User: The target is an MmcQ/YjbR family DNA-binding protein from Porphyromonadaceae.

Target sequence: MDLETLRSYSLSLPHATEEMPFGEDILVCKVAGKIFIVIWLGEGEPSISLKCDPDYAEELRDRYEGIQPGYHLNKRHWNSVYVDQLPDPLVTKLIRHSWNRVIAGLSRRRRMELQLEPLPE

Starting nanobody, numbered sequentially along the chain: DVQLVESGGGSVQAGGSLRLSCAASGRTDSIIAMAWFRQAPGKEREFVVAISWDGGFTSYADSVKGRFTISVDNAKDTVYLQMNSLKPEDTAVYYCAAWTLNSETGEYANYWGLGTQVTVSS

Computed backbone of the complex, before any changes:
């Protein structure tokens, strides 16, 4: 999955916004002010950082070499995902999962104000 | 919070080399990337180079590619910028920056050092 497809898909999720908070080569997408994807746009193998349920994250890391613990991120809740090593449908599923994890951490009031419901994974 | 201390700036003749260091302290476990920016008098601050804290990602501005090399030493929480083949156009105050992410809340912040002067004379 190429960069533009990653960006476009992430921005298609409800209330998703983007910014480059640190130079031109790191793109983040947010929902309700919280990051659900970091896209690394520089040299090296293409990767994204995604939030994940801790048990599911452990399962994914066991099954896929392209899914590793998030370095210096909370390894329990964040994965590094090497998108060229994985099927595109899995990558988009993991993006939706990350978005769902972020909105699950919002207050009920906040979710109702923004009309946020979990997406099918 | 994260505190950043730059060192290694100074004066050098064109064609020379300098090595900048940026030592991070505080909540360094929240750092996910470090960068160098620079600002010449009368110009806006411009991006020079970034590195992920794991060292697996780097990004260089076109103007410094092939001349500058960034590296990280996680054991010392320190980032280095090796600047070779320096030109008068590289004269600027160089700022170290850190991007942090609270992995539980999704909140992020940028922290900046005070800068170190690099002067390259003809």
């Amino acid at each position: 999955m190429d960069l533009e497809t990653l960006r476009s898909y992430s921005l298609s999720l409800p209330h998703a916004t983007e910014e480059m908070p640190f130079g031109e080569d790191i793109l983040v997408c947010k929902v309700a002010g919280k990051i659900f994807i970091v896209i690394w746009l520089g040299e090296g193998e293409p990767s994204i950082s995604l939030k994940c349920d801790p048990d599911y994250a452990e399962e994914l890391r066991d099954r896929y070499e392209g899914i590793q613990p998030g370095y210096h991120l909370n390894k329990r809740h964040w994965n590094s995902v090497y998108v060229d090593q994985l099927p595109d449908p899995l990558v988009t599923k993991l993006i939706r999962h990350s978005w769902n994890r972020v909105i699950a951490g919002l207050s009920r009031r906040r979710r109702m104000e923004l009309q946020l419901e979990p997406l099918p994974e | 919070d994260v505190q950043l201390v730059e060192s290694g700036g100074g004066s050098v003749q064109a064609g020379g080399s300098l090595r900048l260091s940026c030592a991070a302290s505080g909540r360094t476990d929240s750092i996910i990337a470090m960068a160098w920016f620079r600002q010449a008098p009368g110009k806006e601050r411009e991006f020079v180079v970034a590195i992920s804290w794991d060292g697996g990602f780097t990004s260089y501005a076109d103007s410094v590619k092939g001349r500058f090399t960034i590296s990280v030493d996680n054991a010392k929480d320190t980032v280095y910028l090796q600047m070779n083949s320096l030109k008068p156009e590289d004269t600027a105050v160089y700022y170290c920056a850190a991007w942090t992410l609270n992995s539980e809340t999704g909140e992020y912040a940028n922290y900046w050092g005070l800068g170190t002067q690099v002067t390259v004379s003809s």

Reply: All structures and binding effects here are model predictions, with nothing measured.

User: The first trial mutates Y to L at position 108 in the binder's CDR3. The tyrosine hydrogen-bonds to target E19 and K30 and touches I35. What happens?

Reply: Predicted binding is reduced. Leucine keeps only the I35 contact, and binder S103 loses its bonds to target N74 and W78, so disturbance along the loop may contribute.

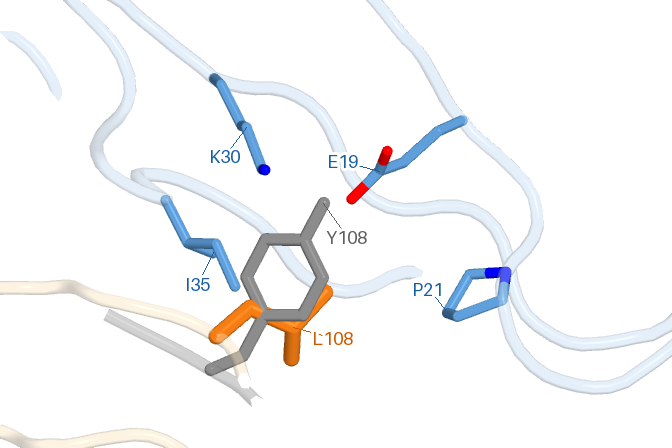
Y to L at position 108 near target E19, P21, K30 and I35, with the old side chain gray, the new orange and target residues blue. Only one of the repeated predictions is pictured each time, with dashes for its possible hydrogen bonds; the text counts only contacts that most of the models share.

User: What about S to I at position 52 in CDR2, where serine grazes target W40?

Reply: It underperforms in silico. Isoleucine rests against W40, but binder F57 loses target D25 and I26, suggesting that the extra bulk displaces a useful neighbor.

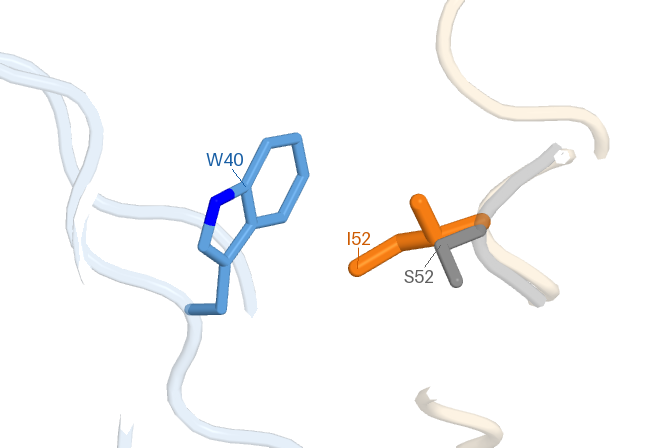
S to I at position 52, beside target W40.

User: And A to Q at position 33 in CDR1? The alanine lies against target F22.

Reply: This is predicted to be damaging. No reliable binding arrangement emerges, so the reason is uncertain, but a long polar side chain may fit poorly beside that ring.

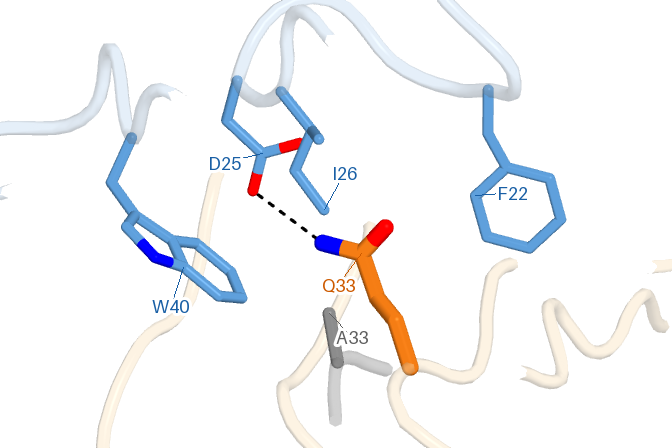
A to Q at position 33, with target F22, D25, I26 and W40.

User: Next is W to L at position 99 in CDR3. Tryptophan spans target P21, F22, I26, V28, I35 and V38.

Reply: The modelled interaction gets stronger, making this the working design. Leucine retains only P21, F22 and I26. Perhaps a smaller hydrophobic group settles more easily here; the contacts alone don't explain the gain.

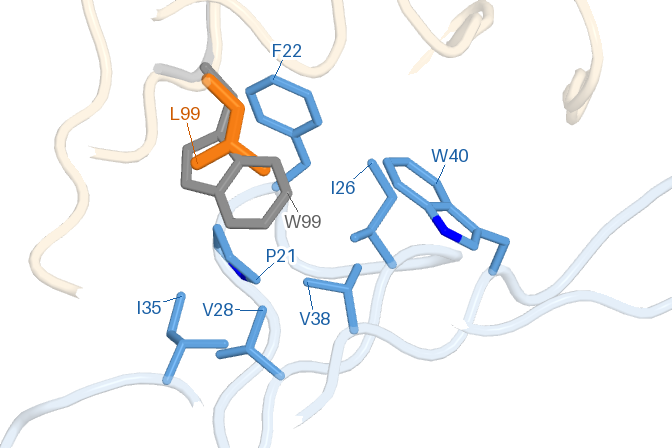
W to L at position 99, among target P21, F22, I26, V28, I35, V38 and W40.

User: How about D to S at position 29 in CDR1 with E to P at position 107 in CDR3? The aspartate brushes target H72, and the glutamate forms a salt bridge with target K34.

Reply: Predicted affinity is higher, and both join the working design. S29 meets target L73, P107 skims target G33, and binder A33 and F47 gain contact with target F22. Proline may steady the loop, but neither mutation can be credited alone.

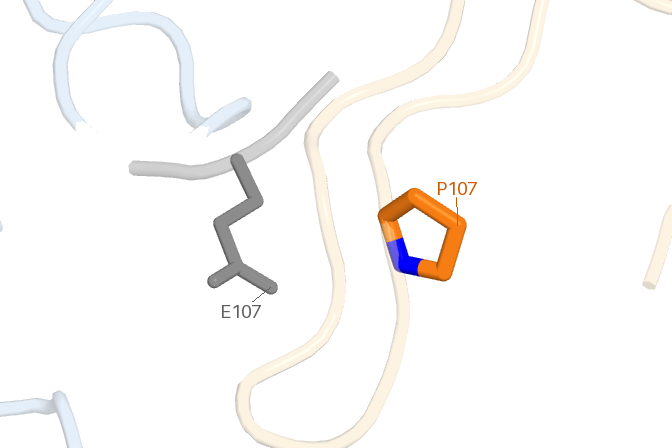
E to P at position 107, with the old binder overlaid on the new pose and no target residue close enough to draw.

User: Now S to D at position 52 with L to I at position 99? The serine contacts target W40, and the leucine target P21 and F22.

Reply: The pair is predicted to be severely damaging. The model finds no convincing pose. A charge beside W40 or altered branching beside F22 could be responsible.

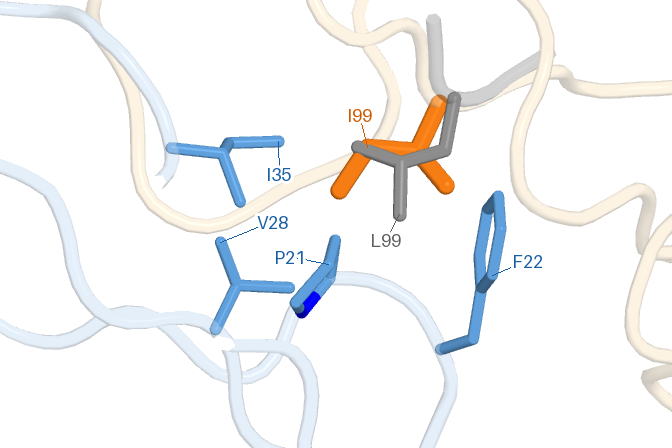
L to I at position 99, with target P21, F22, V28 and I35.

User: Suppose S to I at position 52 comes with G to E at position 106 in CDR3. The serine sits on target W40, and the glycine just reaches target K34.

Reply: Predicted binding is greatly reduced. I52 touches W40, binder F57 loses target I26 and W40, and E106 finds no stable partner. Crowding again seems plausible; losing glycine's flexibility may add to it.

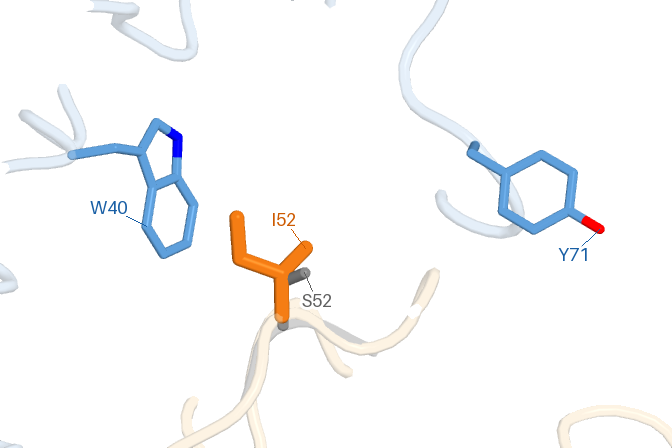
S to I at position 52, with target W40 and Y71.

User: What does S to N at position 103 in CDR3 do? Its backbone hydrogen-bonds to target K34.

Reply: It is predicted to be tolerated, and the working design stays. The backbone now bonds to target G33 while binder N102 bonds to K34, apparently an even trade.

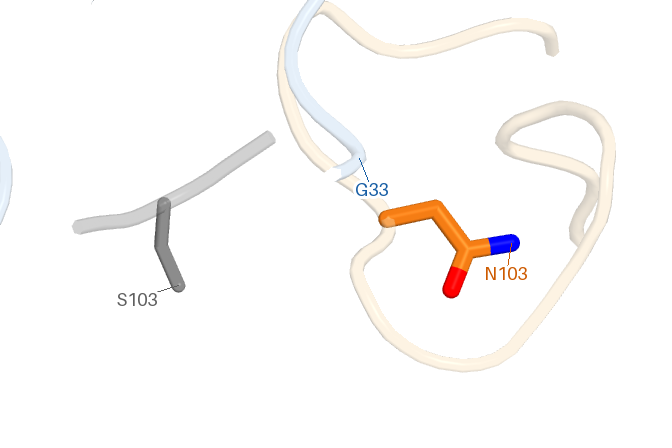
S to N at position 103 near target G33, with the old binder overlaid on the new pose.

User: And N to W at position 102 with S to D at position 103? Both CDR3 residues contact target K34.

Reply: Predicted binding is essentially unchanged, so neither is kept. W102 still leans on K34, while D103 hardly reaches target G33. This stretch seems permissive.

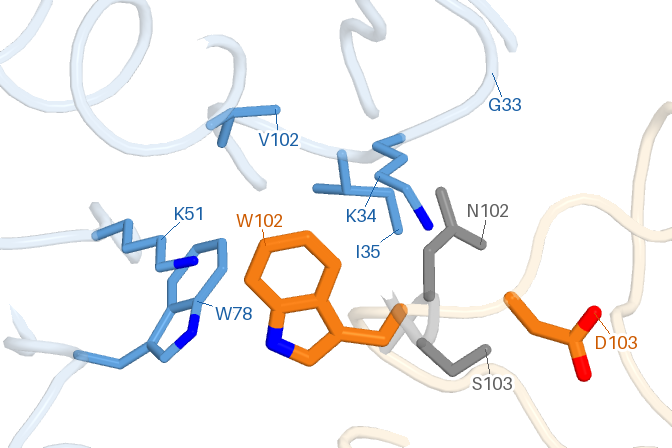
N to W at position 102 and S to D at position 103, with target G33, K34, I35, K51, W78 and V102.

User: What of F to S at position 57 in CDR2? The ring lies against target D25, I26 and W40.

Reply: Predicted affinity is much lower. Serine only brushes target W40 and E43, and is probably too small and polar to cover that largely hydrophobic patch.

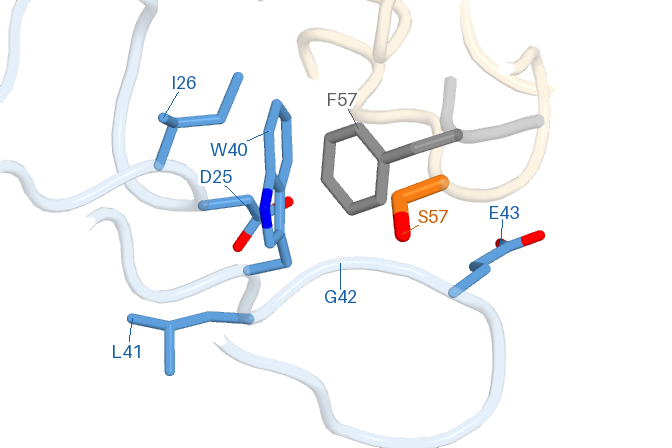
F to S at position 57, with target D25, I26, W40, L41, G42 and E43.

User: Next comes P to K at position 107, where proline lightly touches target G33.

Reply: It underperforms badly in silico. Lysine grazes target G33 and K34, and binder A50 loses target F22, although new contacts appear elsewhere. Lost rigidity or a positive charge near K34 may be the cost.

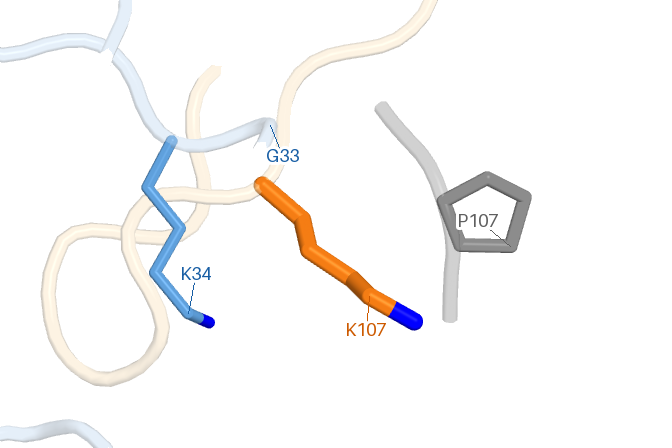
P to K at position 107 near target G33 and K34, with the old binder overlaid on the new pose.

User: How does Y to S at position 108 fare? The tyrosine now bonds to target E19, touches K30 and pairs backbones with G33.

Reply: It outperforms in silico and enters the working design. Serine keeps the G33 bond and meets target I35, as does binder N102. A small residue may let the loop settle closer. Tyrosine's polar contacts thus look dispensable, although leucine was tried in an earlier background.

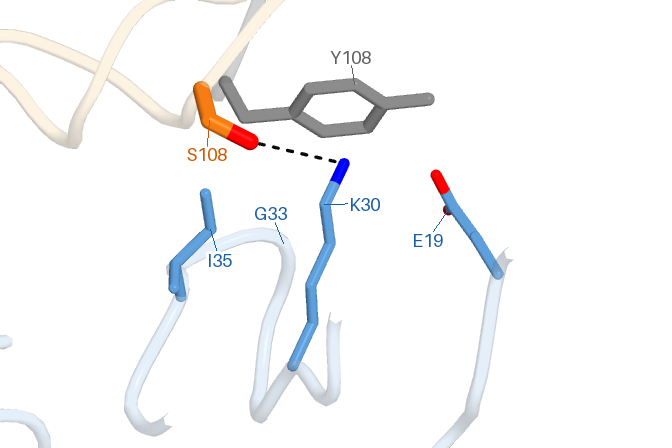
Y to S at position 108, with target E19, K30, G33 and I35.

User: What about L to D at position 101 in CDR3, which contacts target I35, L73 and W78?

Reply: The modelled interaction holds about level, and leucine stays. Aspartate keeps W78 and forms a salt bridge with target K51, which may offset the lost hydrophobic contact.

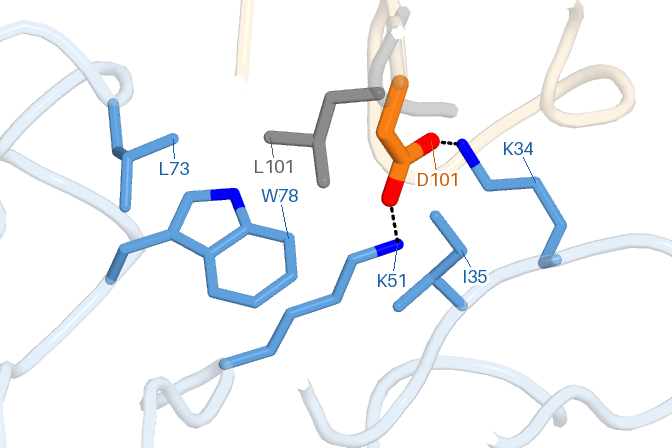
L to D at position 101, with target K34, I35, K51, L73 and W78.

User: And A to P at position 33 with N to S at position 102? The alanine touches target F22 and W40; the asparagine touches target K34 and bonds to the I35 backbone.

Reply: The modelled interaction gets weaker. P33 adds target I26, but S102 loses I35 and binder A50 loses target F22. Proline may distort the fit around F22, though either mutation could be responsible.

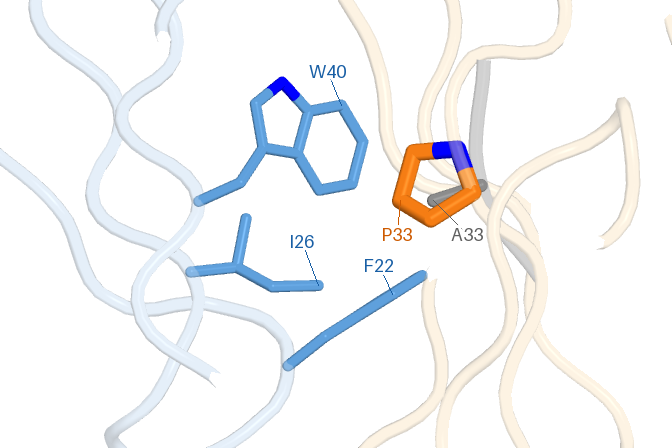
A to P at position 33, with target F22, I26 and W40.

User: Does T to A at position 100 in CDR3 matter? Threonine scarcely touches target I35.

Reply: Predicted affinity is about the same, so it isn't adopted. Alanine is equally marginal to I35, suggesting this side chain contributes little.

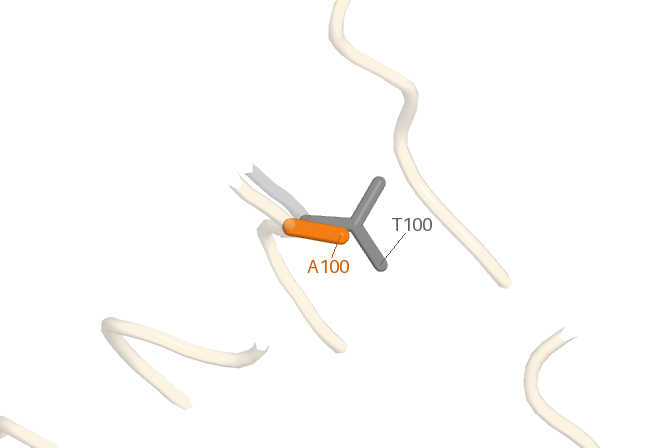
T to A at position 100, with no target residue close enough to draw.

User: What about I to L at position 31 in CDR1, in faint contact with target H72?

Reply: The mutation is predicted to be tolerated, and isoleucine stays. Leucine brushes target Y71 instead, consistent with a peripheral position.

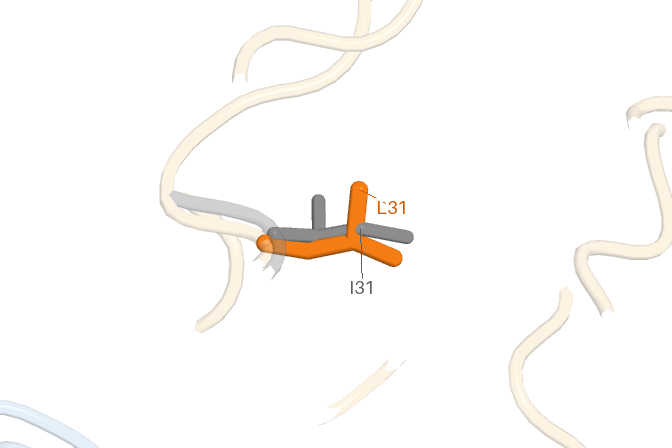
I to L at position 31, with no target residue close enough to draw.

User: How about S to P at position 59 in CDR2? Serine hydrogen-bonds to target D25.

Reply: The modelled interaction gets far weaker. Proline still touches D25 but cannot donate a hydrogen bond, and it may also strain the binder's strand.

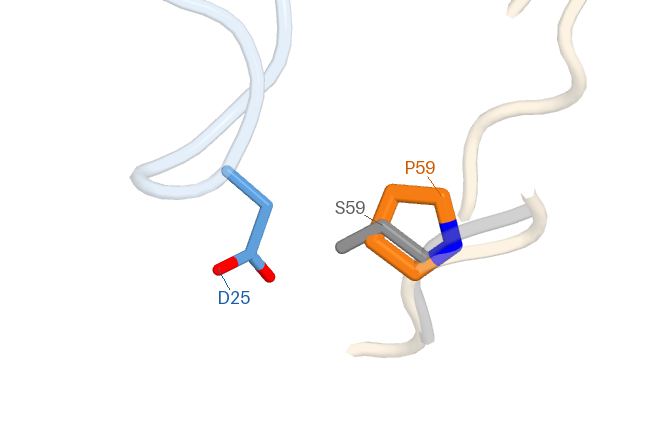
S to P at position 59, beside target D25.

User: And N to L at position 102, where asparagine touches target K34 and bonds to the I35 backbone?

Reply: Predicted binding is effectively unchanged, and asparagine stays. Leucine makes no lasting target contact, so the asparagine's bond appears expendable.

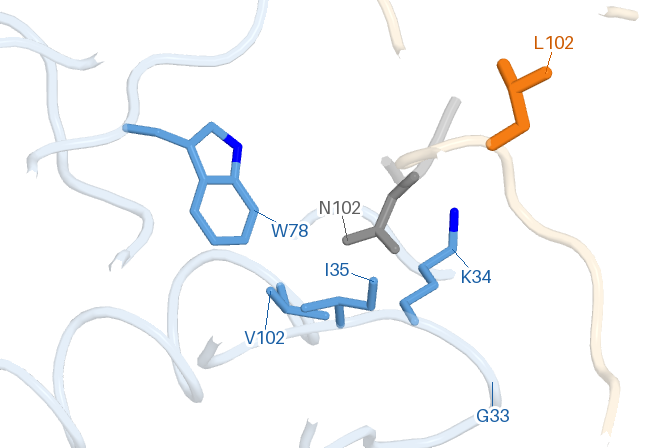
N to L at position 102, with target G33, K34, I35, W78 and V102.

User: Which design comes out best, and what does this target want?

Reply: The best carries D to S at position 29, W to L at position 99, E to P at position 107 and Y to S at position 108. Its predicted binding is greatly improved over the start, with a confidently modelled interface.

Final sequence: DVQLVESGGGSVQAGGSLRLSCAASGRTSSIIAMAWFRQAPGKEREFVVAISWDGGFTSYADSVKGRFTISVDNAKDTVYLQMNSLKPEDTAVYYCAALTLNSETGPSANYWGLGTQVTVSS

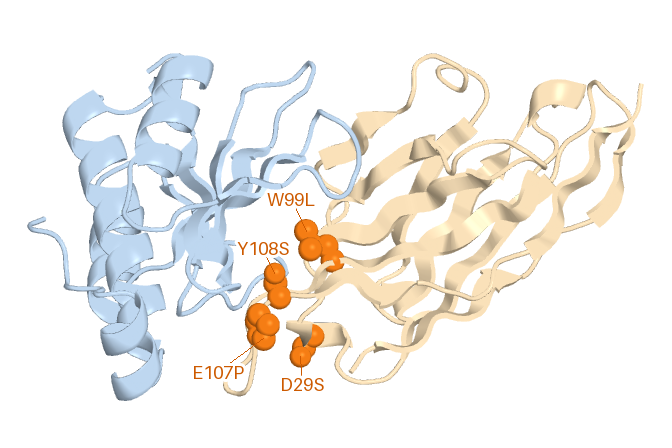
The final complex, with the target pale blue, the binder pale orange and side chains differing from the start as orange spheres.

The predictions favor a hydrophobic pocket around target F22, formed by binder A33, A35, F37, F47, A50, A97 and L99, with leucine preferred to tryptophan at 99. They also favor binder F57's ring against target I26 and W40, a small S52 beside it, and S59 hydrogen-bonding to target D25. Binder W53 and D54 cover target H72, though neither was varied.

In CDR3, the model prefers proline to lysine at 107 and a small serine at 108, near target G33 and I35. Binder positions 31 and 100 to 103 accept substitutions, including a charge at 101 that can pair with target K51. The predictions argue against extra bulk at 33 or 52, shrinking 57 to serine, and proline at 59.